User: The target is a YCII-related domain-containing protein from Croceicoccus.

Target sequence: MFILDITYTAPTERMDELLPDHVAWLEKGRDAGRFVAWGRKVPRTGGMVFAVGVRVEIEAEAQRDPFVANGAASVTVIEFDAKFAAEGLEALRR

Starting nanobody, numbered sequentially: QVQLVESGGGLVQPGRSLRLSCAASGYTVSDDWNAWYRQAPGKQRELVASISDSDYTYYADSVKGRFTISRDNGKNTVYLQMNSLKPEDTAVYYCNVGWGVYWGQGTQVTVSS

Modelled complex:
């Protein structure tokens, strides 16, 4: 399991301009079975995407995020080995 | 439980207007990105308009100047005002909240002589 830890590096107006493209990227990843959860950080400093696959492919996909590709955010790919997931969260253990 | 109910679709002549509504429950539209998509038969679903939590609006080139997205936070409702409708606007229109997560069942818009 991977977490794409996204940190905004551009002003809110720039993030808003890119947001439709970013959401399209999220949807493509979900439809491909790569992305299993996502959300916005609180406070609004970035987001997180929970992904399944192999590290090389997930790292390449992280660089295709329109936020990252346009220089408006940075991303760190965190791999974790989920030891426990509650009922209904089994995807976390992939 | 999140529910989205679209309404306001119908059959209209070219050049007419329609106003679509998406009433949300179980999800607050006021502080998030909201969108209208459409899907014509045999085509991929496309983003038509979106509004961010900062009220920044986006429009597809094919609808720019004719369509307006808005929301009423007090009614927890997102709107799409569609003016100067063309036959090419014929599609099922879907509202989306939650960044691609929650979808309505769609409302049919048909623009025909």
């Amino acid at each position: 399991m991977f977490i794409l830890d996204i940190t905004y590096t551009a002003p809110t107006e720039r993030m808003d301009e890119l947001l439709p493209d970013h959401v399209a990227w999220l949807e493509k990843g979900r439809d491909a079975g790569r992305f299993v959860a996502w959300g916005r950080k609180v406070p609004r400093t970035g987001g997180m995407v929970f992904a399944v696959g192999v590290r090389v492919e997930i790292e390449a996909e992280a660089q295709r995020d329109p936020f990252v590709a346009n220089g408006a955010a940075s991303v760190t790919v965190i791999e974790f080995d989920a030891k426990f997931a509650a009922e209904g969260l089994e995807a976390l253990r992939r | 439980q999140v529910q989205l109910v679209e309404s306001g679709g119908g059959l209209v002549q070219p050049g007419r207007s329609l106003r679509l509504s998406c009433a949300a429950s179980g999800y607050t539209v006021s502080d998030d990105w909201n969108a209208w998509y459409r899907q014509a038969p045999g085509k991929q679903r496309e983003l038509v308009a979106s509004i961010s939590d900062s009220d920044y609006t986006y429009y597809a080139d094919s609808v720019k100047g004719r369509f307006t997205i808005s929301r009423d936070n007090g009614k927890n409702t997102v709107y799409l005002q569609m003016n100067s409708l063309k036959p090419e606007d014929t599609a099922v229109y879907y509202c989306n909240v939650g960044w691609g997560v929650y979808w309505g069942q769609g409302t049919q818009v048909t623009v025909s002589s």

Expert: All structures and outcomes here are computed predictions, not measurements.

User: Round one edits the binder with Y56→L in CDR2 and G100→H in CDR3. Y56 rests against target D16 and E17, and G100's backbone hydrogen-bonds to target R30. What is the expected affinity change?

Expert: A decrease, so the start remains the incumbent. The variant has no reliable pose. Losing the ring or crowding the glycine site could each be responsible.

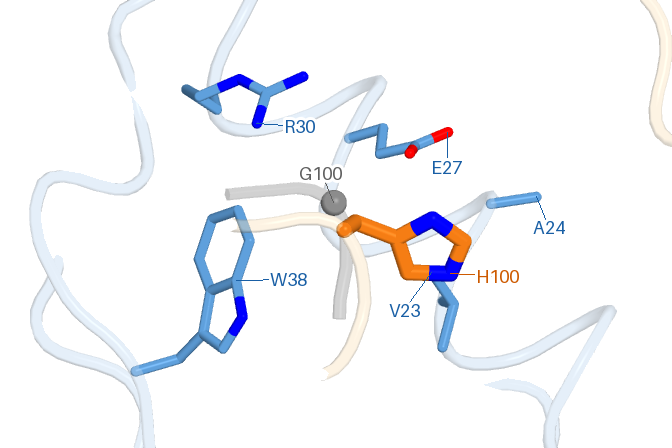
G100→H overlaid on the earlier pose near target E27, R30 and W38, with old side chains gray, new ones orange and target residues blue. Dashes in these pictures mark polar contacts in a single prediction; the text counts only contacts that most of the models share.

User: Next come D53→S and W99→Y. D53, in CDR2, salt-bridges target R40 and R44. W99, in CDR3, contacts target L19, H22, V23, L26 and R40, and its backbone bonds to W38. Does this compromise predicted binding?

Expert: Yes, it does, and the placement becomes uncertain. Serine cannot neutralize the arginines, a plausible cost.

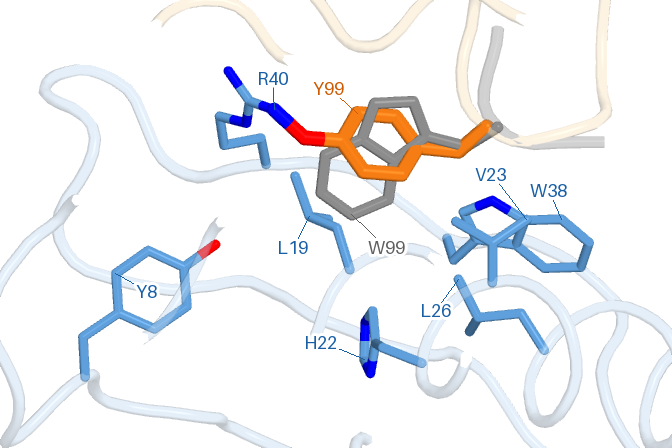
W99→Y among target L19, H22, V23, L26, W38 and R40.

User: What's the predicted verdict on S52→P with W99→E? CDR2's S52 hydrogen-bonds to target D16, and W99 lies against the target helix and R40.

Expert: Favorable: stronger binding, making this the incumbent. E99 touches less of the helix but keeps target V23 and the W38 backbone bond, and salt-bridges R40. P52 leans on target D16, which gains a backbone bond from binder S54. Charge pairing and a stiffer loop may both help.

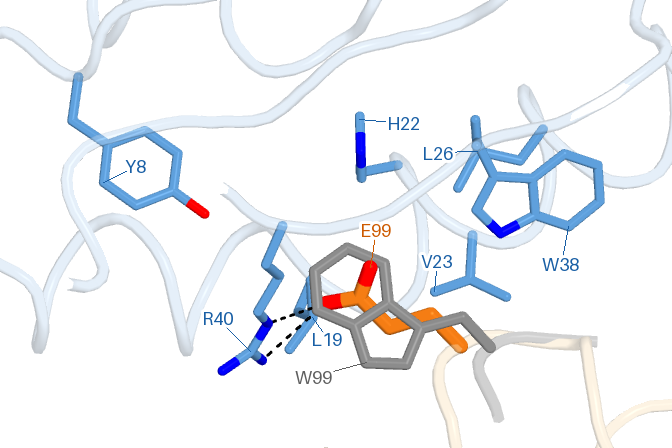
W99→E near target V23, W38 and R40.

User: In CDR2, S50 grazes target P20 and Y58 rests on it. Is the S50→Y, Y58→W variant predicted to bind more tightly than the incumbent?

Expert: No, less tightly. Y50 reaches target P20 and the D16 backbone, but W58 has no stable contact. Hydrogen bonds from binder Y37 to target E27 and from the S54 backbone to target D16 disappear. The combined bulk may shift the binder.

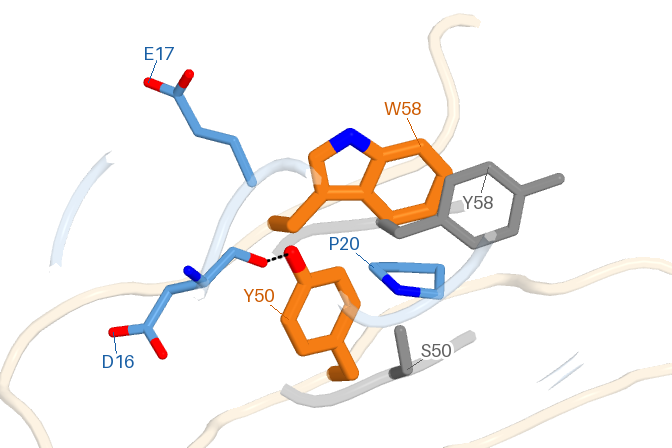
S50→Y and Y58→W near target D16, E17 and P20.

User: CDR1's D32 salt-bridges target R40, and CDR2's S54 hydrogen-bonds to target D16. Explain whether D32→S with S54→N gains or loses predicted affinity.

Expert: It loses a great deal, and no dependable pose emerges. The charge facing R40 is gone, and asparagine may fit poorly where serine sat.

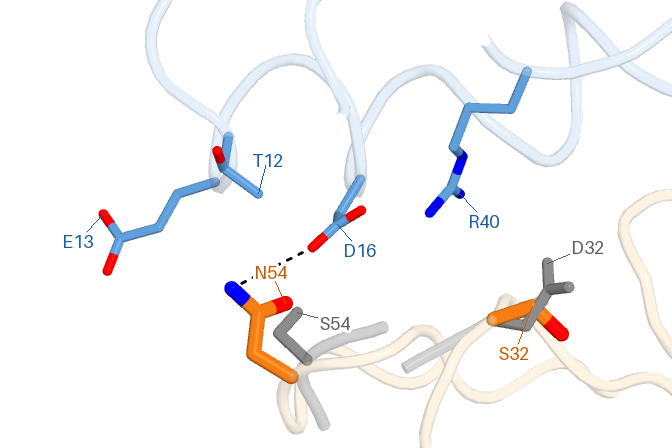
S54→N and D32→S near target E13, D16 and R40.

User: What affinity change is expected from S50→G and Y56→H? S50 brushes target P20, while Y56 lies against target E17.

Expert: A decrease. Neither new residue holds a contact, and binder Y37 again loses target E27, although W33 picks up target P20. The smaller side chains probably give the helix less support.

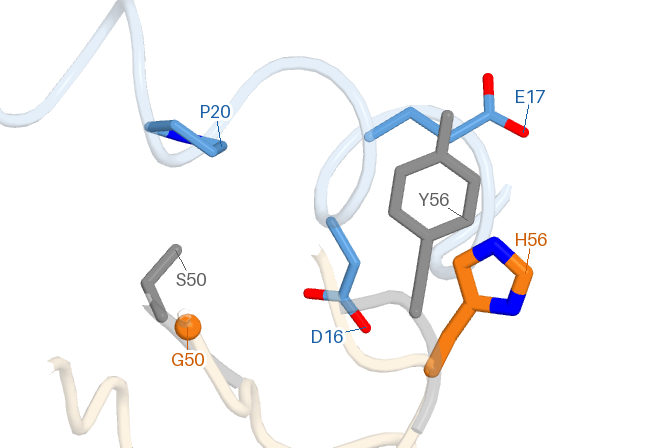
Y56→H and S50→G beside target D16, E17 and P20.

User: Now take P52→S, D53→S, S54→K and E99→M. P52 and S54 contact target D16, D53 pairs with target R40 and R44, and E99 with R40. Do they compromise predicted binding?

Expert: Yes, severely, leaving no trustworthy pose. Removing two acids and adding lysine near the target's arginines is a likely cause, though the edits cannot be separated.

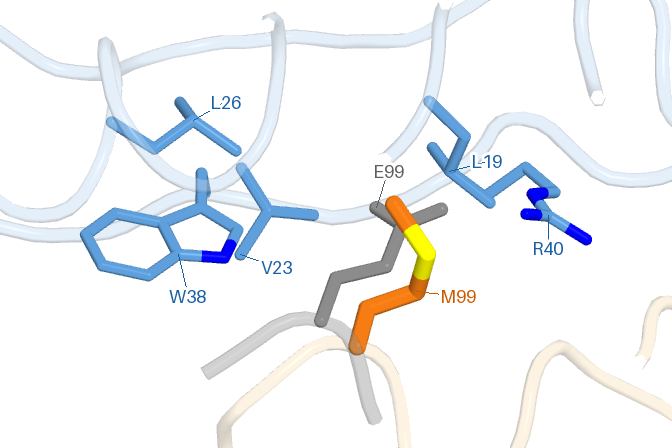
E99→M near target V23, W38 and R40.

User: What's the predicted verdict on D32→W, D53→H, S54→W and Y56→R? The old aspartates both pair with target R40, S54 bonds to target D16, and Y56 touches E17.

Expert: Unfavorable: much weaker binding, with no clear docking. Large rings replace small polar groups, so crowding may compound the lost charges.

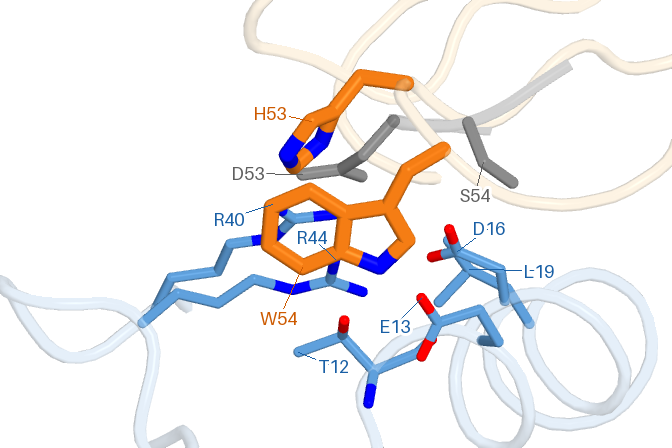
D53→H and S54→W overlaid on the earlier pose near target D16, R40 and R44.

User: D32→H and S54→R replace the partners of target R40 and D16, respectively. Is this variant predicted to bind more tightly?

Expert: No, far less tightly, and its position is unresolved. Arginine could in principle pair with D16, but it may be too long here, and histidine lacks aspartate's negative charge.

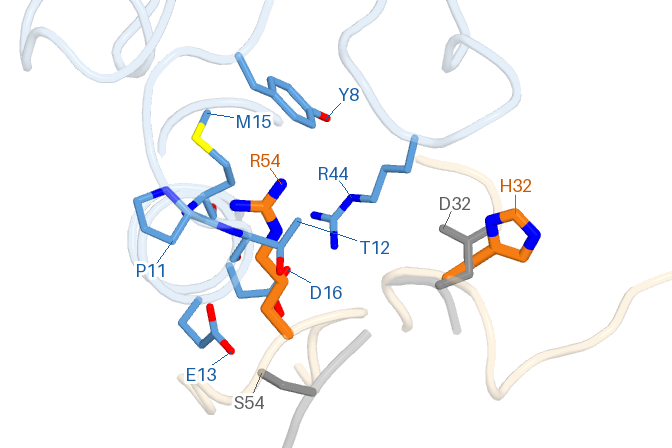
S54→R and D32→H overlaid on the earlier pose near target E13, D16 and R44.

User: P52 sits against target D16, and CDR3's V101 against target W38. Does P52→S with V101→I gain or lose predicted affinity?

Expert: It loses affinity. S52 hydrogen-bonds to target D16 again, while binder S54 gives up its backbone bond there. I101 still touches target W38. These contacts don't clearly explain the drop.

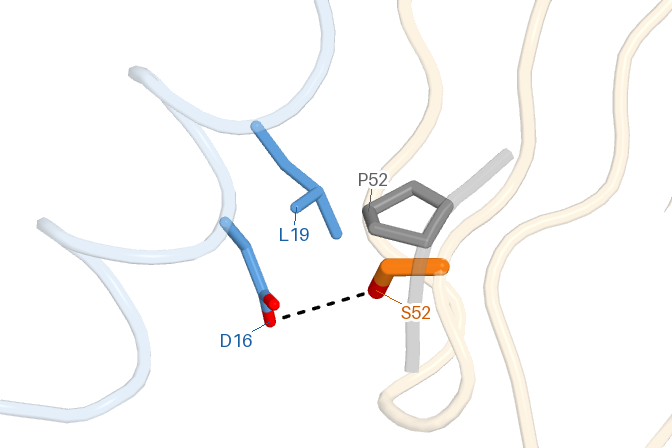
P52→S beside target D16 and L19.

User: What change is expected from V29→I, N34→T, P52→S and G98→D? CDR1's V29 and N34 have no lasting target contact, P52 touches target D16, and CDR3's G98 skims target W38.

Expert: A large decrease, without a credible pose. The edits may disturb the loops' shape, but no single cause stands out.

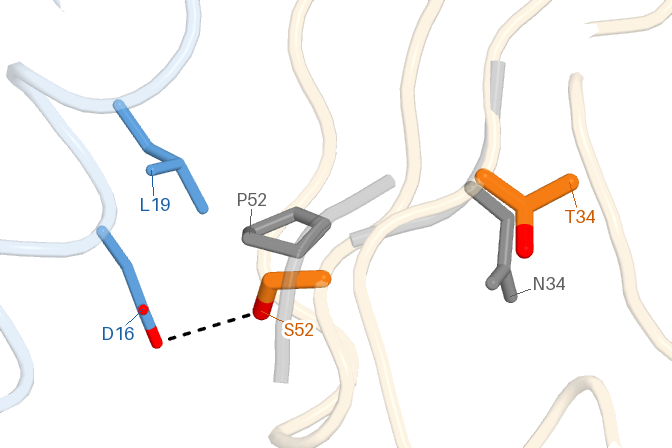
P52→S and N34→T with target D16 and L19.

User: P52 meets target D16, and E99 meets target V23, W38 and R40. Do P52→S and E99→L compromise predicted binding?

Expert: No, the variant roughly matches the incumbent, which stays. S52 bonds to target D16, and L99 keeps the W38 backbone bond and lies against R40. Binder D32's salt bridge and S54's backbone bond also vanish, while W33 gains target P20. This variant differs from the start only by leucine at 99, so replacing tryptophan appears useful even without adding charge.

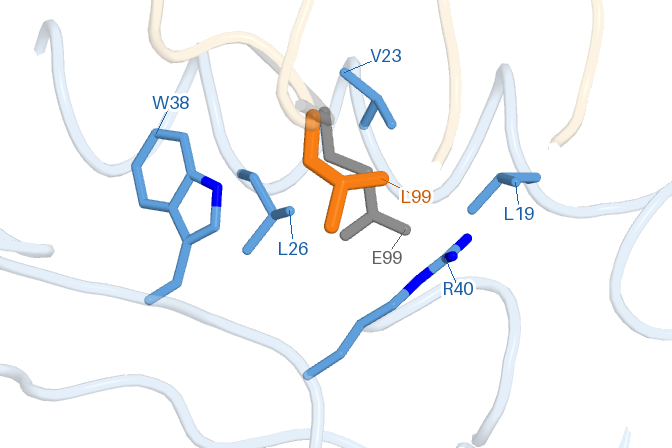
E99→L near target V23, W38 and R40.

User: D32 and E99 both salt-bridge target R40. What's the predicted verdict on D32→E with E99→Y?

Expert: Unfavorable: far weaker binding, and no settled pose. Position 32 keeps its charge, so its extra length, the ring at 99, or both may be the trouble.

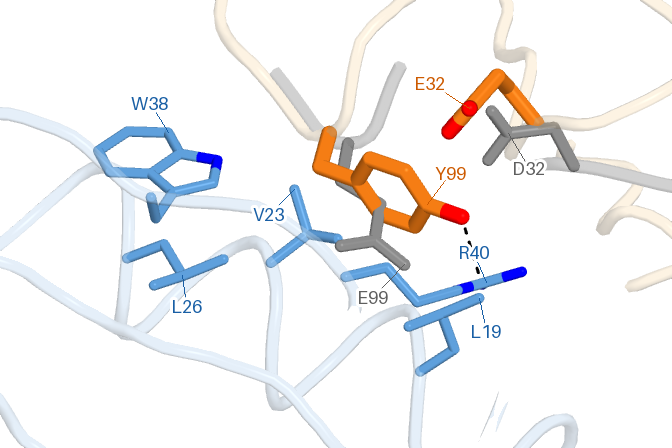
E99→Y and D32→E near target V23, W38 and R40.

User: CDR1's D31 only brushes target R40, and Y58 rests on target P20. Is D31→N with Y58→D predicted to bind more tightly?

Expert: Yes, more tightly, and it becomes the incumbent. N31 still grazes R40, and D58 still touches P20. The contacts don't explain the gain, but position 58 apparently needs no ring.

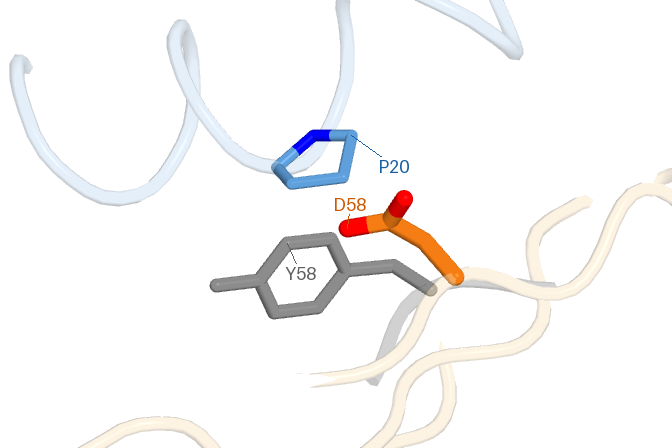
Y58→D beside target P20.

User: D32 pairs with target R40, and Y56 contacts target E17. Does D32→Q with Y56→F gain or lose predicted affinity?

Expert: It loses heavily. Neither replacement keeps a stable contact. Glutamine cannot form the salt bridge, and tyrosine's hydroxyl may suit the acidic surface better than a bare ring.

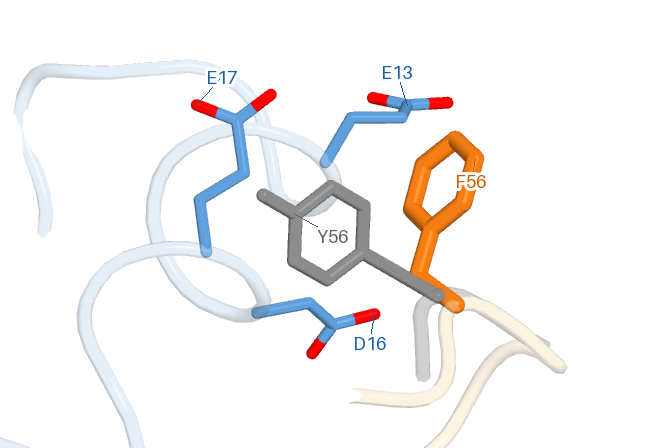
Y56→F near target E13, D16 and E17.

User: What change is expected from D53→E, D55→G, D58→W and V101→L? D53 pairs with target R40 and R44, CDR2's D55 has no regular partner, D58 touches target P20, and V101 touches target W38.

Expert: An increase, giving a new incumbent. E53 keeps the salt bridges, though it remains near the like-charged target D16. W58 and binder L47 contact target P20, and S54 settles against D16. G55 and L101 hold no contacts, and G100 loses its bond to target R30. Glycine may ease the CDR2 turn, but no edit is isolated. The same W58 accompanied a loss beside Y50, so its surroundings seem to matter.

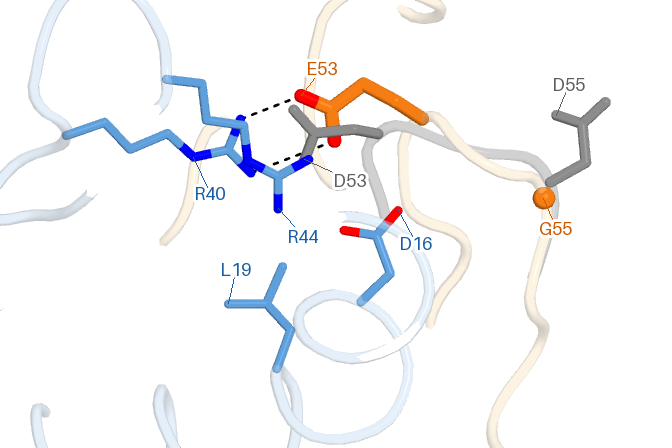
D53→E and D55→G near target D16, R40 and R44.

User: Which design is best overall, and what does this target want?

Expert: The last incumbent, which has a confidently modelled interface and is predicted to bind far better than the start. It carries D31→N, S52→P, D53→E, D55→G, Y58→W, W99→E and V101→L.

Final sequence: QVQLVESGGGLVQPGRSLRLSCAASGYTVSNDWNAWYRQAPGKQRELVASIPESGYTWYADSVKGRFTISRDNGKNTVYLQMNSLKPEDTAVYYCNVGEGLYWGQGTQVTVSS

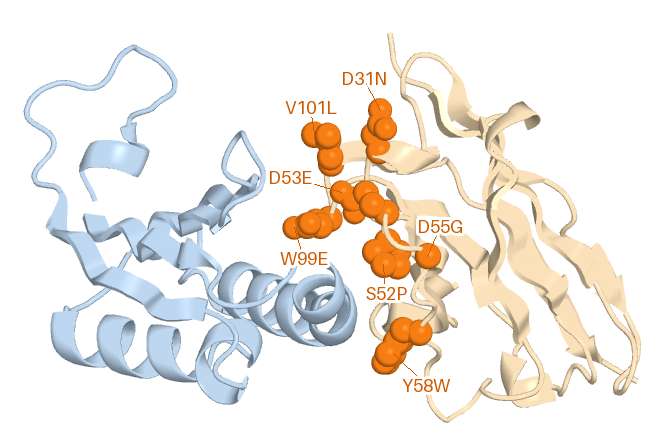
The final complex, with the target pale blue, the binder pale orange and side chains that differ from the start as orange spheres.

The predictions favor acids facing target R40 and R44: aspartate at binder 32, aspartate or glutamate at 53, and glutamate at 99. Leucine also serves at 99, keeping the backbone bond to target W38.

Along the target helix, they favor a small hydrogen-bonding serine at binder 54 and proline at 52 against D16, tyrosine at 56 against E17, and Y37 bonding to E27. Binder W33 covers target L19 and V23, while L47 and W58 cover P20, although 58 also accepts aspartate.

They disfavor replacing binder D32, S54 or Y56, removing the acid at 53, changing S50, or placing an aromatic ring at 99. Most of these edits come in combinations, so the individual preferences remain inferences.